Catechol 2,3-dioxygenase is a bacterial enzyme that opens the aromatic ring of catechol. The site considered here consists of a short helical stretch and the loops around it, and the binder is a 64-residue minibinder that meets it with two helices.

Target sequence: MDLKLHHVNYSTKNVKALSDFYKSLFNLTPAHAGAHTQIVSQGYDGQVEFLTDGTTEFHIAPQDLGVAFRTKQSLNPLDRGHIAFRTDDIEAFKTMLNEKGIQFADYGVWAVGGWYQIFLQDPDGTIIEVHQVDYKEAG

Starting binder sequence: NEAIVRSQQRFLERYKEQYEDLKERVRQNPGPNSEVLRAQLKDRLEDYEELKKLFEAFLEELRQ

Backbone model:
């Protein structure tokens, strides 16, 4: 199972102001148009700005204090934001978490097409996403 | 649903703790340098109150 830092999510009340800040000071540019297909029908319809420095992505997302309630999930990844790792085997990662007794919120293929997303907390309460791309459901 | 409710209660309590901490920091820093800190406190209090409202609505939905 491979794990790589993929993006940071900044969930904000003012997407334009935050996006402009990062573009101006850190020379971030929009990720390639159409690189990510948002799914807006599963409890979160905020329009995310996907930025990049060429290596790491920065997702500037509208804050949504209610998304975990609407999706009946134990963690809200869009209240203040999160850091995200990409894996090639989300099922092995979930198995490891269960073996270690670490709880996580299993969102499934949720906000981005083809991404299987889960969320967990570190000991300080930081929200961590782990996802696999090109996920296809068995059966 | 019990595990989700417990997790959301801890989340709400963390928000309460965060704004209480900011409130104490504002009290300890009464000068003009605390303008950013006071803005953060206002923001966290607003979020806490909204989260309380959303959590109560969620609990009511579960009773259906």
């Amino acid at each position: 199972m491979d794990l790589k830092l993929h993006h940071v999510n900044y969930s904000t009340k003012n997407v334009k102001a935050l996006s402009d800040f990062y573009k101006s000071l850190f020379n971030l540019t929009p990720a390639h148009a159409g690189a990510h297909t948002q799914i807006v029908s599963q409890g979160y319809d905020g329009q995310v700005e996907f930025l990049t420095d060429g290596t790491t992505e920065f997702h500037i997302a509208p804050q949504d204090l209610g998304v975990a309630f609407r999706t009946k999930q134990s963690l809200n990844p869009l209240d203040r934001g999160h850091i995200a790792f990409r894996t090639d085997d989300i099922e092995a990662f979930k198995t490891m978490l269960n073996e270690k007794g670490i709880q996580f919120a299993d969102y499934g293929v949720w906000a981005v097409g083809g991404w299987y997303q889960i969320f967990l907390q570190d000991p300080d309460g930081t929200i961590i996403e782990v996802h696999q791309v090109d996920y296809k459901e068995a059966g | 649903n019990e595990a989700i409710v417990r997790s959301q209660q801890r989340f709400l309590e963390r928000y309460k703790e965060q704004y209480e901490d900011l409130k104490e920091r504002v009290r300890q820093n009464p000068g003009p340098n605390s303008e950013v800190l006071r803005a953060q406190l206002k923001d966290r209090l607003e979020d806490y109150e909204e989260l309380k409202k959303l959590f109560e609505a969620f609990l009511e939905e579960l009773r259906q």

On the target, L65 and F69 form a hydrophobic patch, bordered by the loop from K72 to S74 and by a polar group comprising K13, Q63, D79 and R80. The binder's first helix runs from that loop toward target D79, while its second covers the patch and reaches target K13. All structures and outcomes described here come from computational prediction, and none has been measured experimentally. Each candidate is built from and compared with the baseline, the best design so far, which at first is the starting binder.

The first candidate, R14->L/F55->A, is predicted to bind more weakly than the baseline. Before the change, binder R14 only grazes target Q121 and G125, whereas binder F55 rests against target F69. The candidate cannot be placed reliably on the target, so its contacts are unknown. Losing an aromatic partner for F69 is a plausible cause, but the two mutations are not separated.

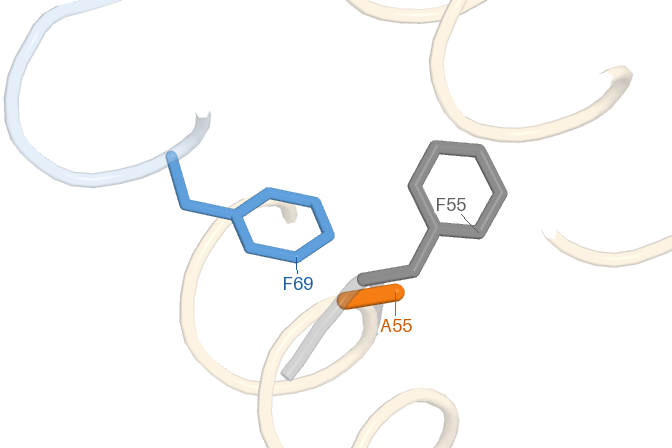
F55->A beside target F69, with the old side chain in gray, the new one in orange and the target in blue. In every panel, a dashed line is a polar contact in that particular model; some don't hold up in repeat predictions, and the text doesn't count them.

With R10->E/R14->Y/R44->Q, the modelled interface deteriorates. Binder position 10 has no stable contact in either form, and the new Y14 merely brushes target R80. Glutamine at 44 removes a positive charge near R80 but also gives up the packing against it, and binder Y15 loses its hydrogen bond to target D79. These losses may outweigh any relief of repulsion.

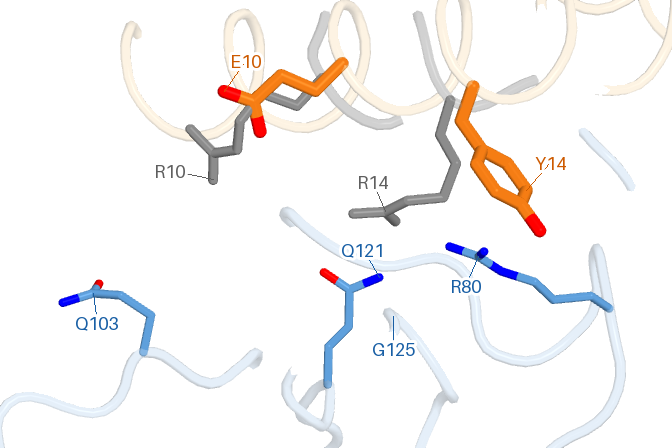
R14->Y and R10->E, with target R80, Q103, Q121 and G125.

R14->F alone is computed to be unfavorable. The arginine's glancing contact with target Q121 and G125 disappears, and the phenylalanine finds no lasting partner. So small a change in contacts explains little, although a hydrophobic ring may be poorly suited to the rim of the interface.

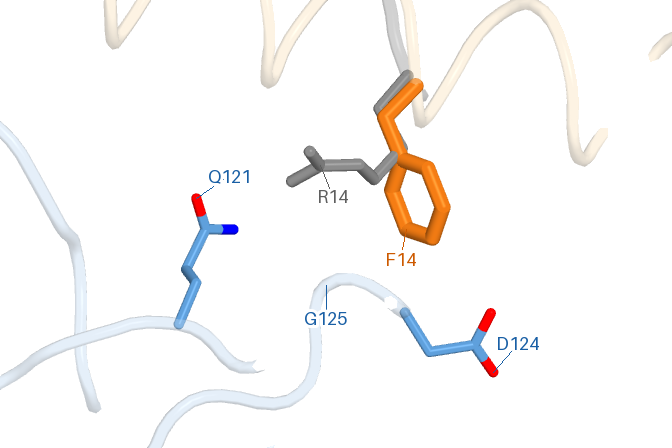
R14->F near target Q121, D124 and G125.

The candidate R44->E/L54->Q is expected to be a much weaker binder. In the baseline, binder R44 lies against target R80 and binder L54 against target L65 and F69; after the change, no dependable binding arrangement emerges. Glutamate could in principle complement R80, so suspicion falls on the polar glutamine facing the hydrophobic patch, though this pair cannot establish that.

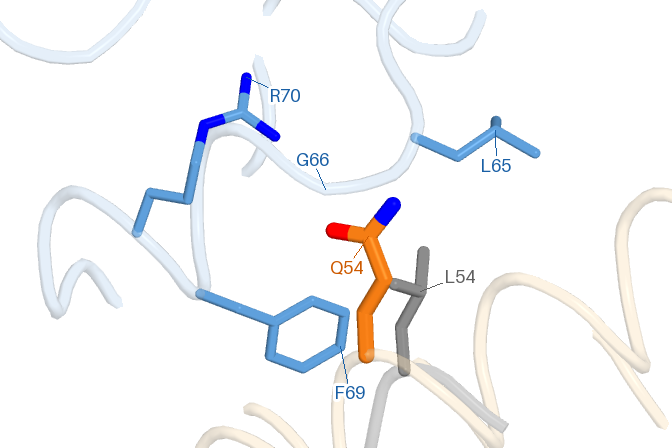
L54->Q among target L65, G66, F69 and R70.

I4->L/L51->V is predicted to bind more tightly, and becomes the baseline. Leucine at 4 keeps the contacts with target K72 and Q73 and adds S74, while valine at 51 touches target F69 as well as L65. Binder F11 now reaches target F69, and binder Y15 settles against target L65 and D79. In exchange, binder S7 and D47 lose hydrogen bonds to target S74 and Q63, respectively, and binder D43 loses its salt bridge to target K13. Together, the two conservative mutations seem to seat the helices better on the patch.

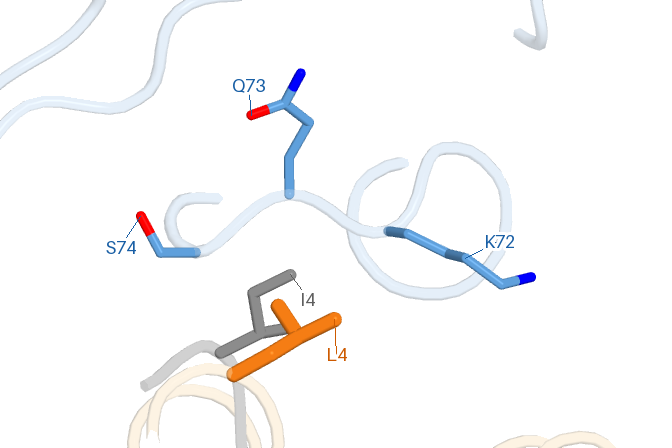
I4->L against target K72, Q73 and S74.

F11->N/L54->F is far inferior by the score. Binder F11 spans target F69, N76 and D79, and the small, polar asparagine holds none of them. Phenylalanine at 54 retains target L65 and F69 and adds G66. The cost could come from lost packing at 11, excess bulk at 54, or both.

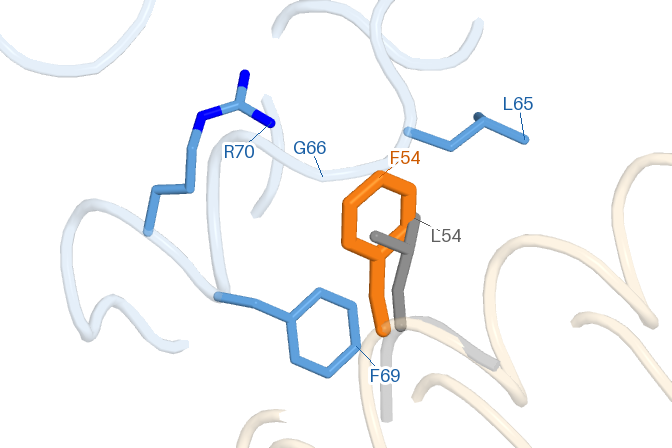
L54->F with target L65, G66, F69 and R70.

On introducing Y15->H, the modelled interface improves, and the mutation is carried forward. Tyrosine lies against target L65, D79 and R80 and hydrogen-bonds to D79; histidine keeps only the hydrogen bond. Elsewhere, binder D43 gains salt bridges to target K13 and R80 and binder D47 recovers its bond to target Q63, while binder Q18 loses one to R80. The smaller ring may leave room for the second helix to approach these polar residues.

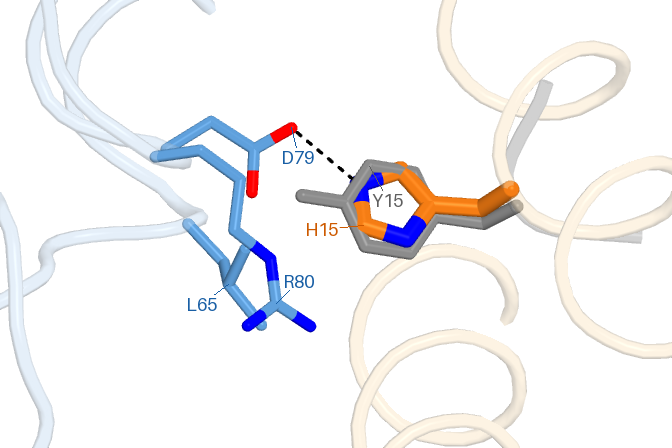
Y15->H near target L65, D79 and R80.

The combination L4->I/D47->I/F58->Q is predicted to bind far more weakly. Binder D47, although close to the like charge of target D79, forms salt bridges with target K13 and R80 and a hydrogen bond with Q63. Isoleucine offers only packing against target K13 and L65, and the bridge from binder D43 to R80 also goes. Binder I4 still meets the loop, and Q58 still touches target F69, but without an aromatic ring. The lost polar network is a likely contributor, though no mutation is isolated.

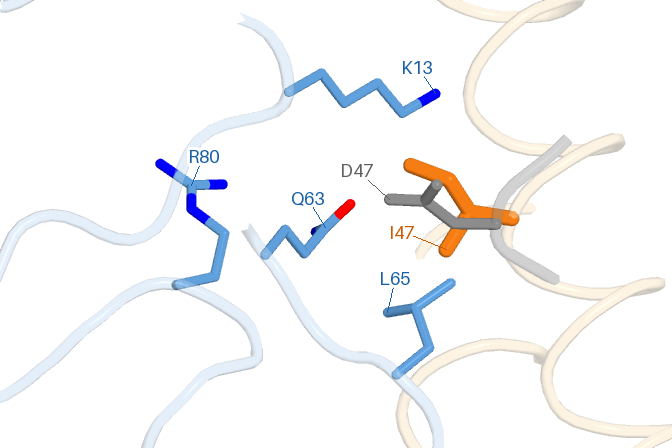
D47->I with target K13, Q63, L65 and R80.

S7->Y/H15->D is computed to be strongly unfavorable. Binder S7 sits against target S74 and binder H15 bonds to target D79, but the mutated binder has no trustworthy placement. Tyrosine may be too large for the space beside the loop, and aspartate at 15 would face another negative charge.

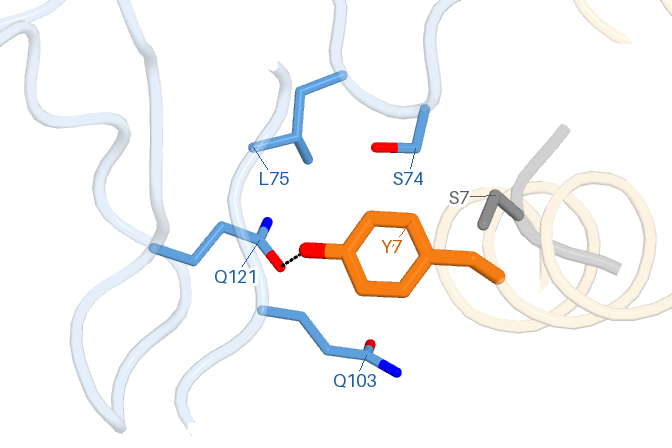
S7->Y near target S74, L75, Q103 and Q121.

F11->W/R44->Y leaves predicted binding about the same, and the baseline stands. Tryptophan keeps the phenylalanine's contacts with target F69, N76 and D79, adds L65 and hydrogen-bonds to D79. Tyrosine at 44 replaces a like-charge encounter with target R80 by packing. Binder L4 and D43 also gain packing, but binder Q8 loses its hydrogen bond to the backbone of target A68. A more extensive interface is thus not necessarily a better one.

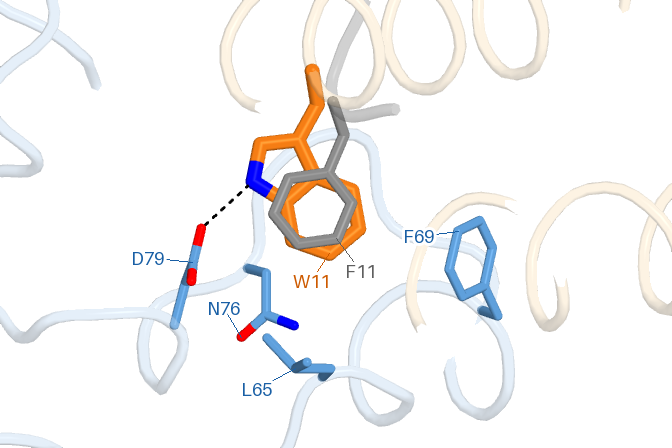
F11->W among target L65, F69, N76 and D79.

F55->Y is computed to be roughly neutral and is not retained. Either ring lies against target F69, and the added hydroxyl finds no partner on the target, which suggests that the shared aromatic surface is what counts.

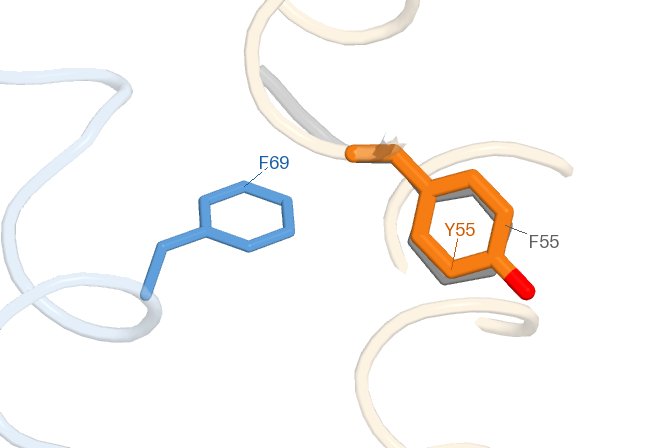
F55->Y beside target F69.

The candidate D43->N/V51->L is expected to be a weaker binder. Asparagine still touches target K13 but, being neutral, forfeits the salt bridges to K13 and R80. Leucine, restored at 51, contacts target F69 in addition to L65. Either the missing charge or a poorer fit of the larger side chain could be responsible.

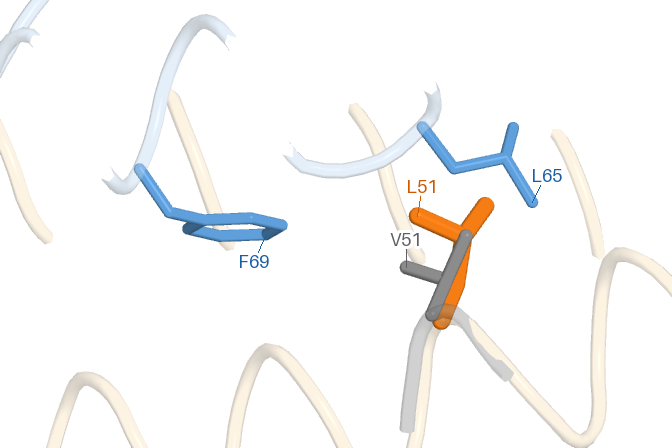
V51->L against target L65 and F69.

L4->E/R14->E/F58->Y is inferior by the score. Glutamate at 4 keeps target K72 but loses Q73, and position 14 trades faint contact with target D124 and G125 for equally faint contact with Q121. The ring at 58 stays on target F69. No salt bridge forms with K72, so the new charge at 4 may bring nothing to replace leucine's packing, although the other mutations could also contribute.

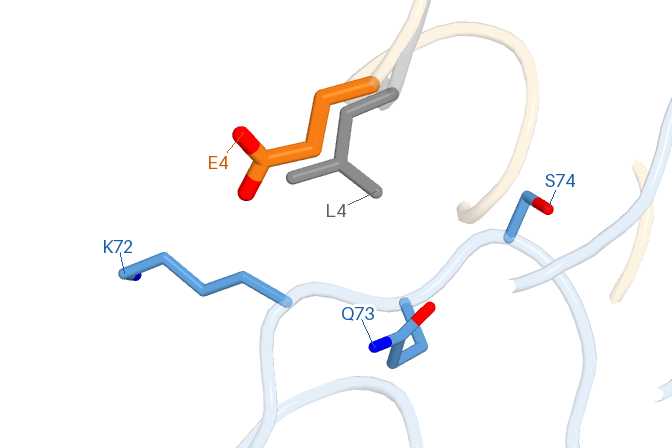
L4->E beside target K72, Q73 and S74.

With L54->T alone, the modelled interface deteriorates sharply. Leucine spans target L65 and F69, whereas the shorter, more polar threonine reaches only F69. Further along the helix, binder D43 loses its bridges to target K13 and R80, and binder D47 its hydrogen bond to target Q63. Leucine here appears to anchor the whole helix, a reading consistent with the candidates carrying glutamine or phenylalanine at this position.

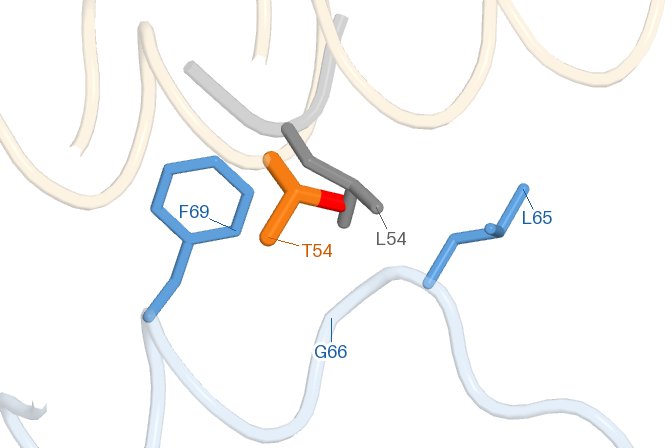
L54->T with target L65, G66 and F69.

D43->S is predicted to bind about as tightly as the baseline, which is kept. Serine only skims target K13, the aspartate's bridges to K13 and R80 vanish, and binder D47 also loses its bridge to target R80. These pairings therefore look dispensable, perhaps because water competes for them. By inference, leucine at 51 becomes the likelier cause of the D43->N/V51->L result.

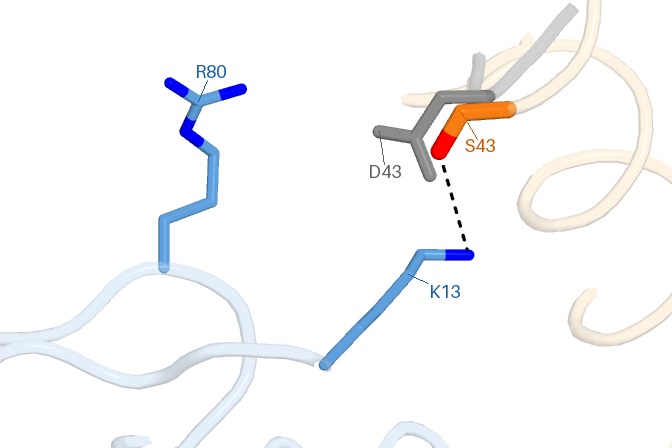
D43->S near target K13 and R80.

L4->K/S7->R/H15->T is expected to be a far weaker binder. The original residues engage target K72 and Q73, S74, and D79, respectively, while the candidate's position on the target is too uncertain to assign contacts. Added positive charge near K72, bulk at 7 and a threonine too short to reach D79 are all possible reasons.

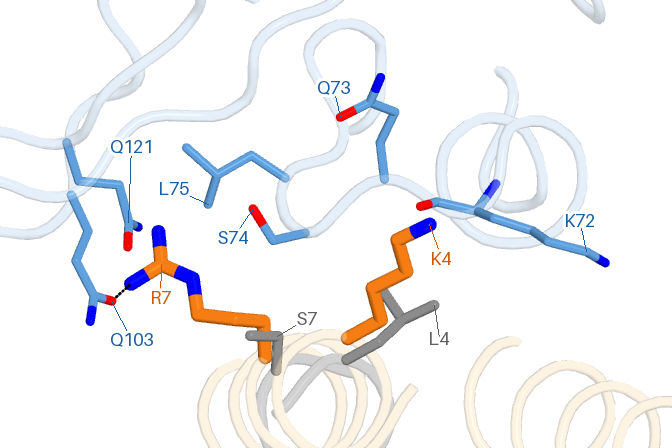
S7->R and L4->K, with target K72, Q73, S74, L75, Q103 and Q121.

Q8->Y/F11->M/Q18->T is superior by the score, and all three mutations enter the baseline. Tyrosine at 8 preserves the glutamine's hydrogen bonds to the backbone of target A68 and Q73 and extends its packing from F69 to A68. Methionine at 11 keeps target F69 but releases N76 and D79, and threonine at 18 lightly touches target R80, where glutamine had no regular partner. Binder D43 exchanges its salt bridges for packing against target K13, binder D47 loses its bridge to R80, and binder R44 leans on R80 while nearing the like charge of K13. A closer fit around the target helix may compensate, but the gain belongs to the mutations jointly.

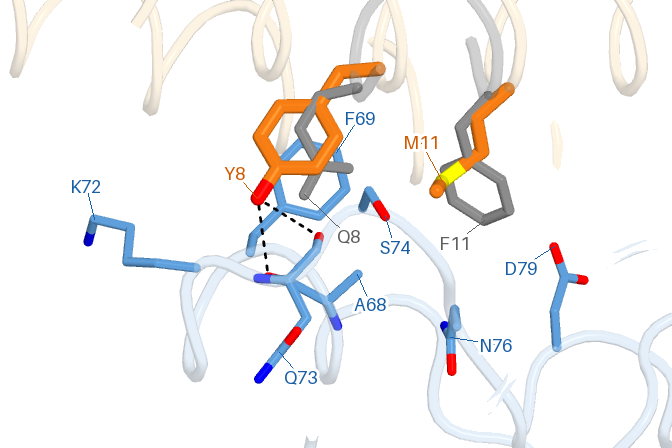
Q8->Y and F11->M, with target A68, F69, Q73, N76, D79 and their neighbors.

M11->Y/D47->Y is predicted to bind more weakly. Tyrosine at 11 keeps target F69, adds packing against N76 and D79, and hydrogen-bonds to N76 and the L65 backbone. Tyrosine at 47 lies against target K13 and L65 but lacks the aspartate's salt bridge to K13 and hydrogen bond to Q63. Binder E46 takes up a bridge to K13, while binder D43 and R44 lose their packing. As with isoleucine earlier, replacing D47 may cost more than the new contacts return.

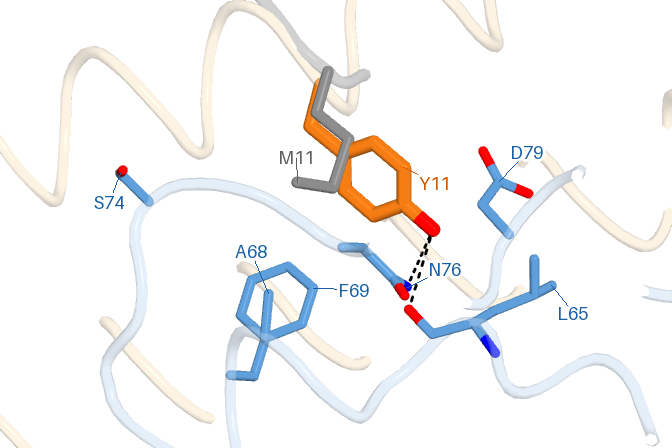
M11->Y among target L65, A68, F69, S74, N76 and D79.

E49->Q is essentially level with the baseline by the score and is not adopted. Neither side chain makes a persistent contact with the target, so removing this charge would be expected to matter little.

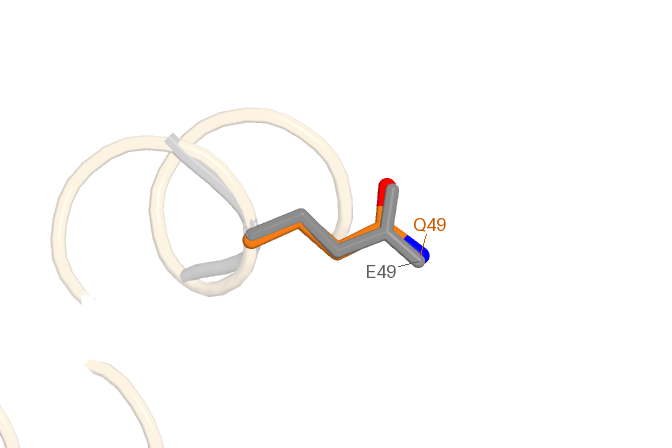
E49->Q, with no target residue close enough to be drawn.

The best design overall carries I4->L/Q8->Y/F11->M/Y15->H/Q18->T/L51->V. It is predicted to bind far more tightly than the starting binder, and its interface is modelled with confidence.

Final binder sequence: NEALVRSYQRMLERHKETYEDLKERVRQNPGPNSEVLRAQLKDRLEDYEEVKKLFEAFLEELRQ

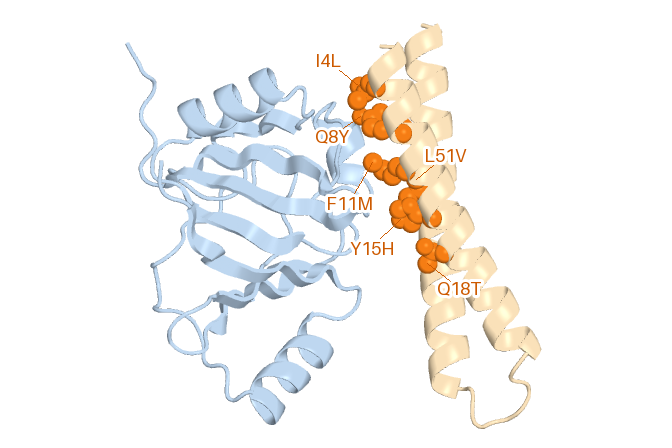
The final complex, with the target in pale blue, the binder in pale orange and the side chains that differ from the start as orange spheres.

The predictions favor, above all, a well-fitted hydrophobic cover for target L65 and F69. Binder L54 is the clearest requirement, supported by a compact valine at 51, aromatic rings at 55 and 58, and a sizeable nonpolar residue at 11. Along the first helix, the preferred set is leucine at 4 and a small serine at 7 against the target loop, with tyrosine at 8 combining packing and backbone hydrogen bonds, although these preferences, like those at 11, 51 and 58, rest on combined mutations. At the polar edge, the predictions favor histidine at 15 bonded to target D79, aspartate at 47 paired with target K13 and Q63, and arginine at 14, which in the final model bonds to the backbone of target D124. The charges at binder positions 43 and 49 appear optional. They disfavor a short or polar residue at 54 and a hydrophobic one at 14 and, less certainly, bulk at 7 or 54, charge at 4, and removal of the aspartate at 47.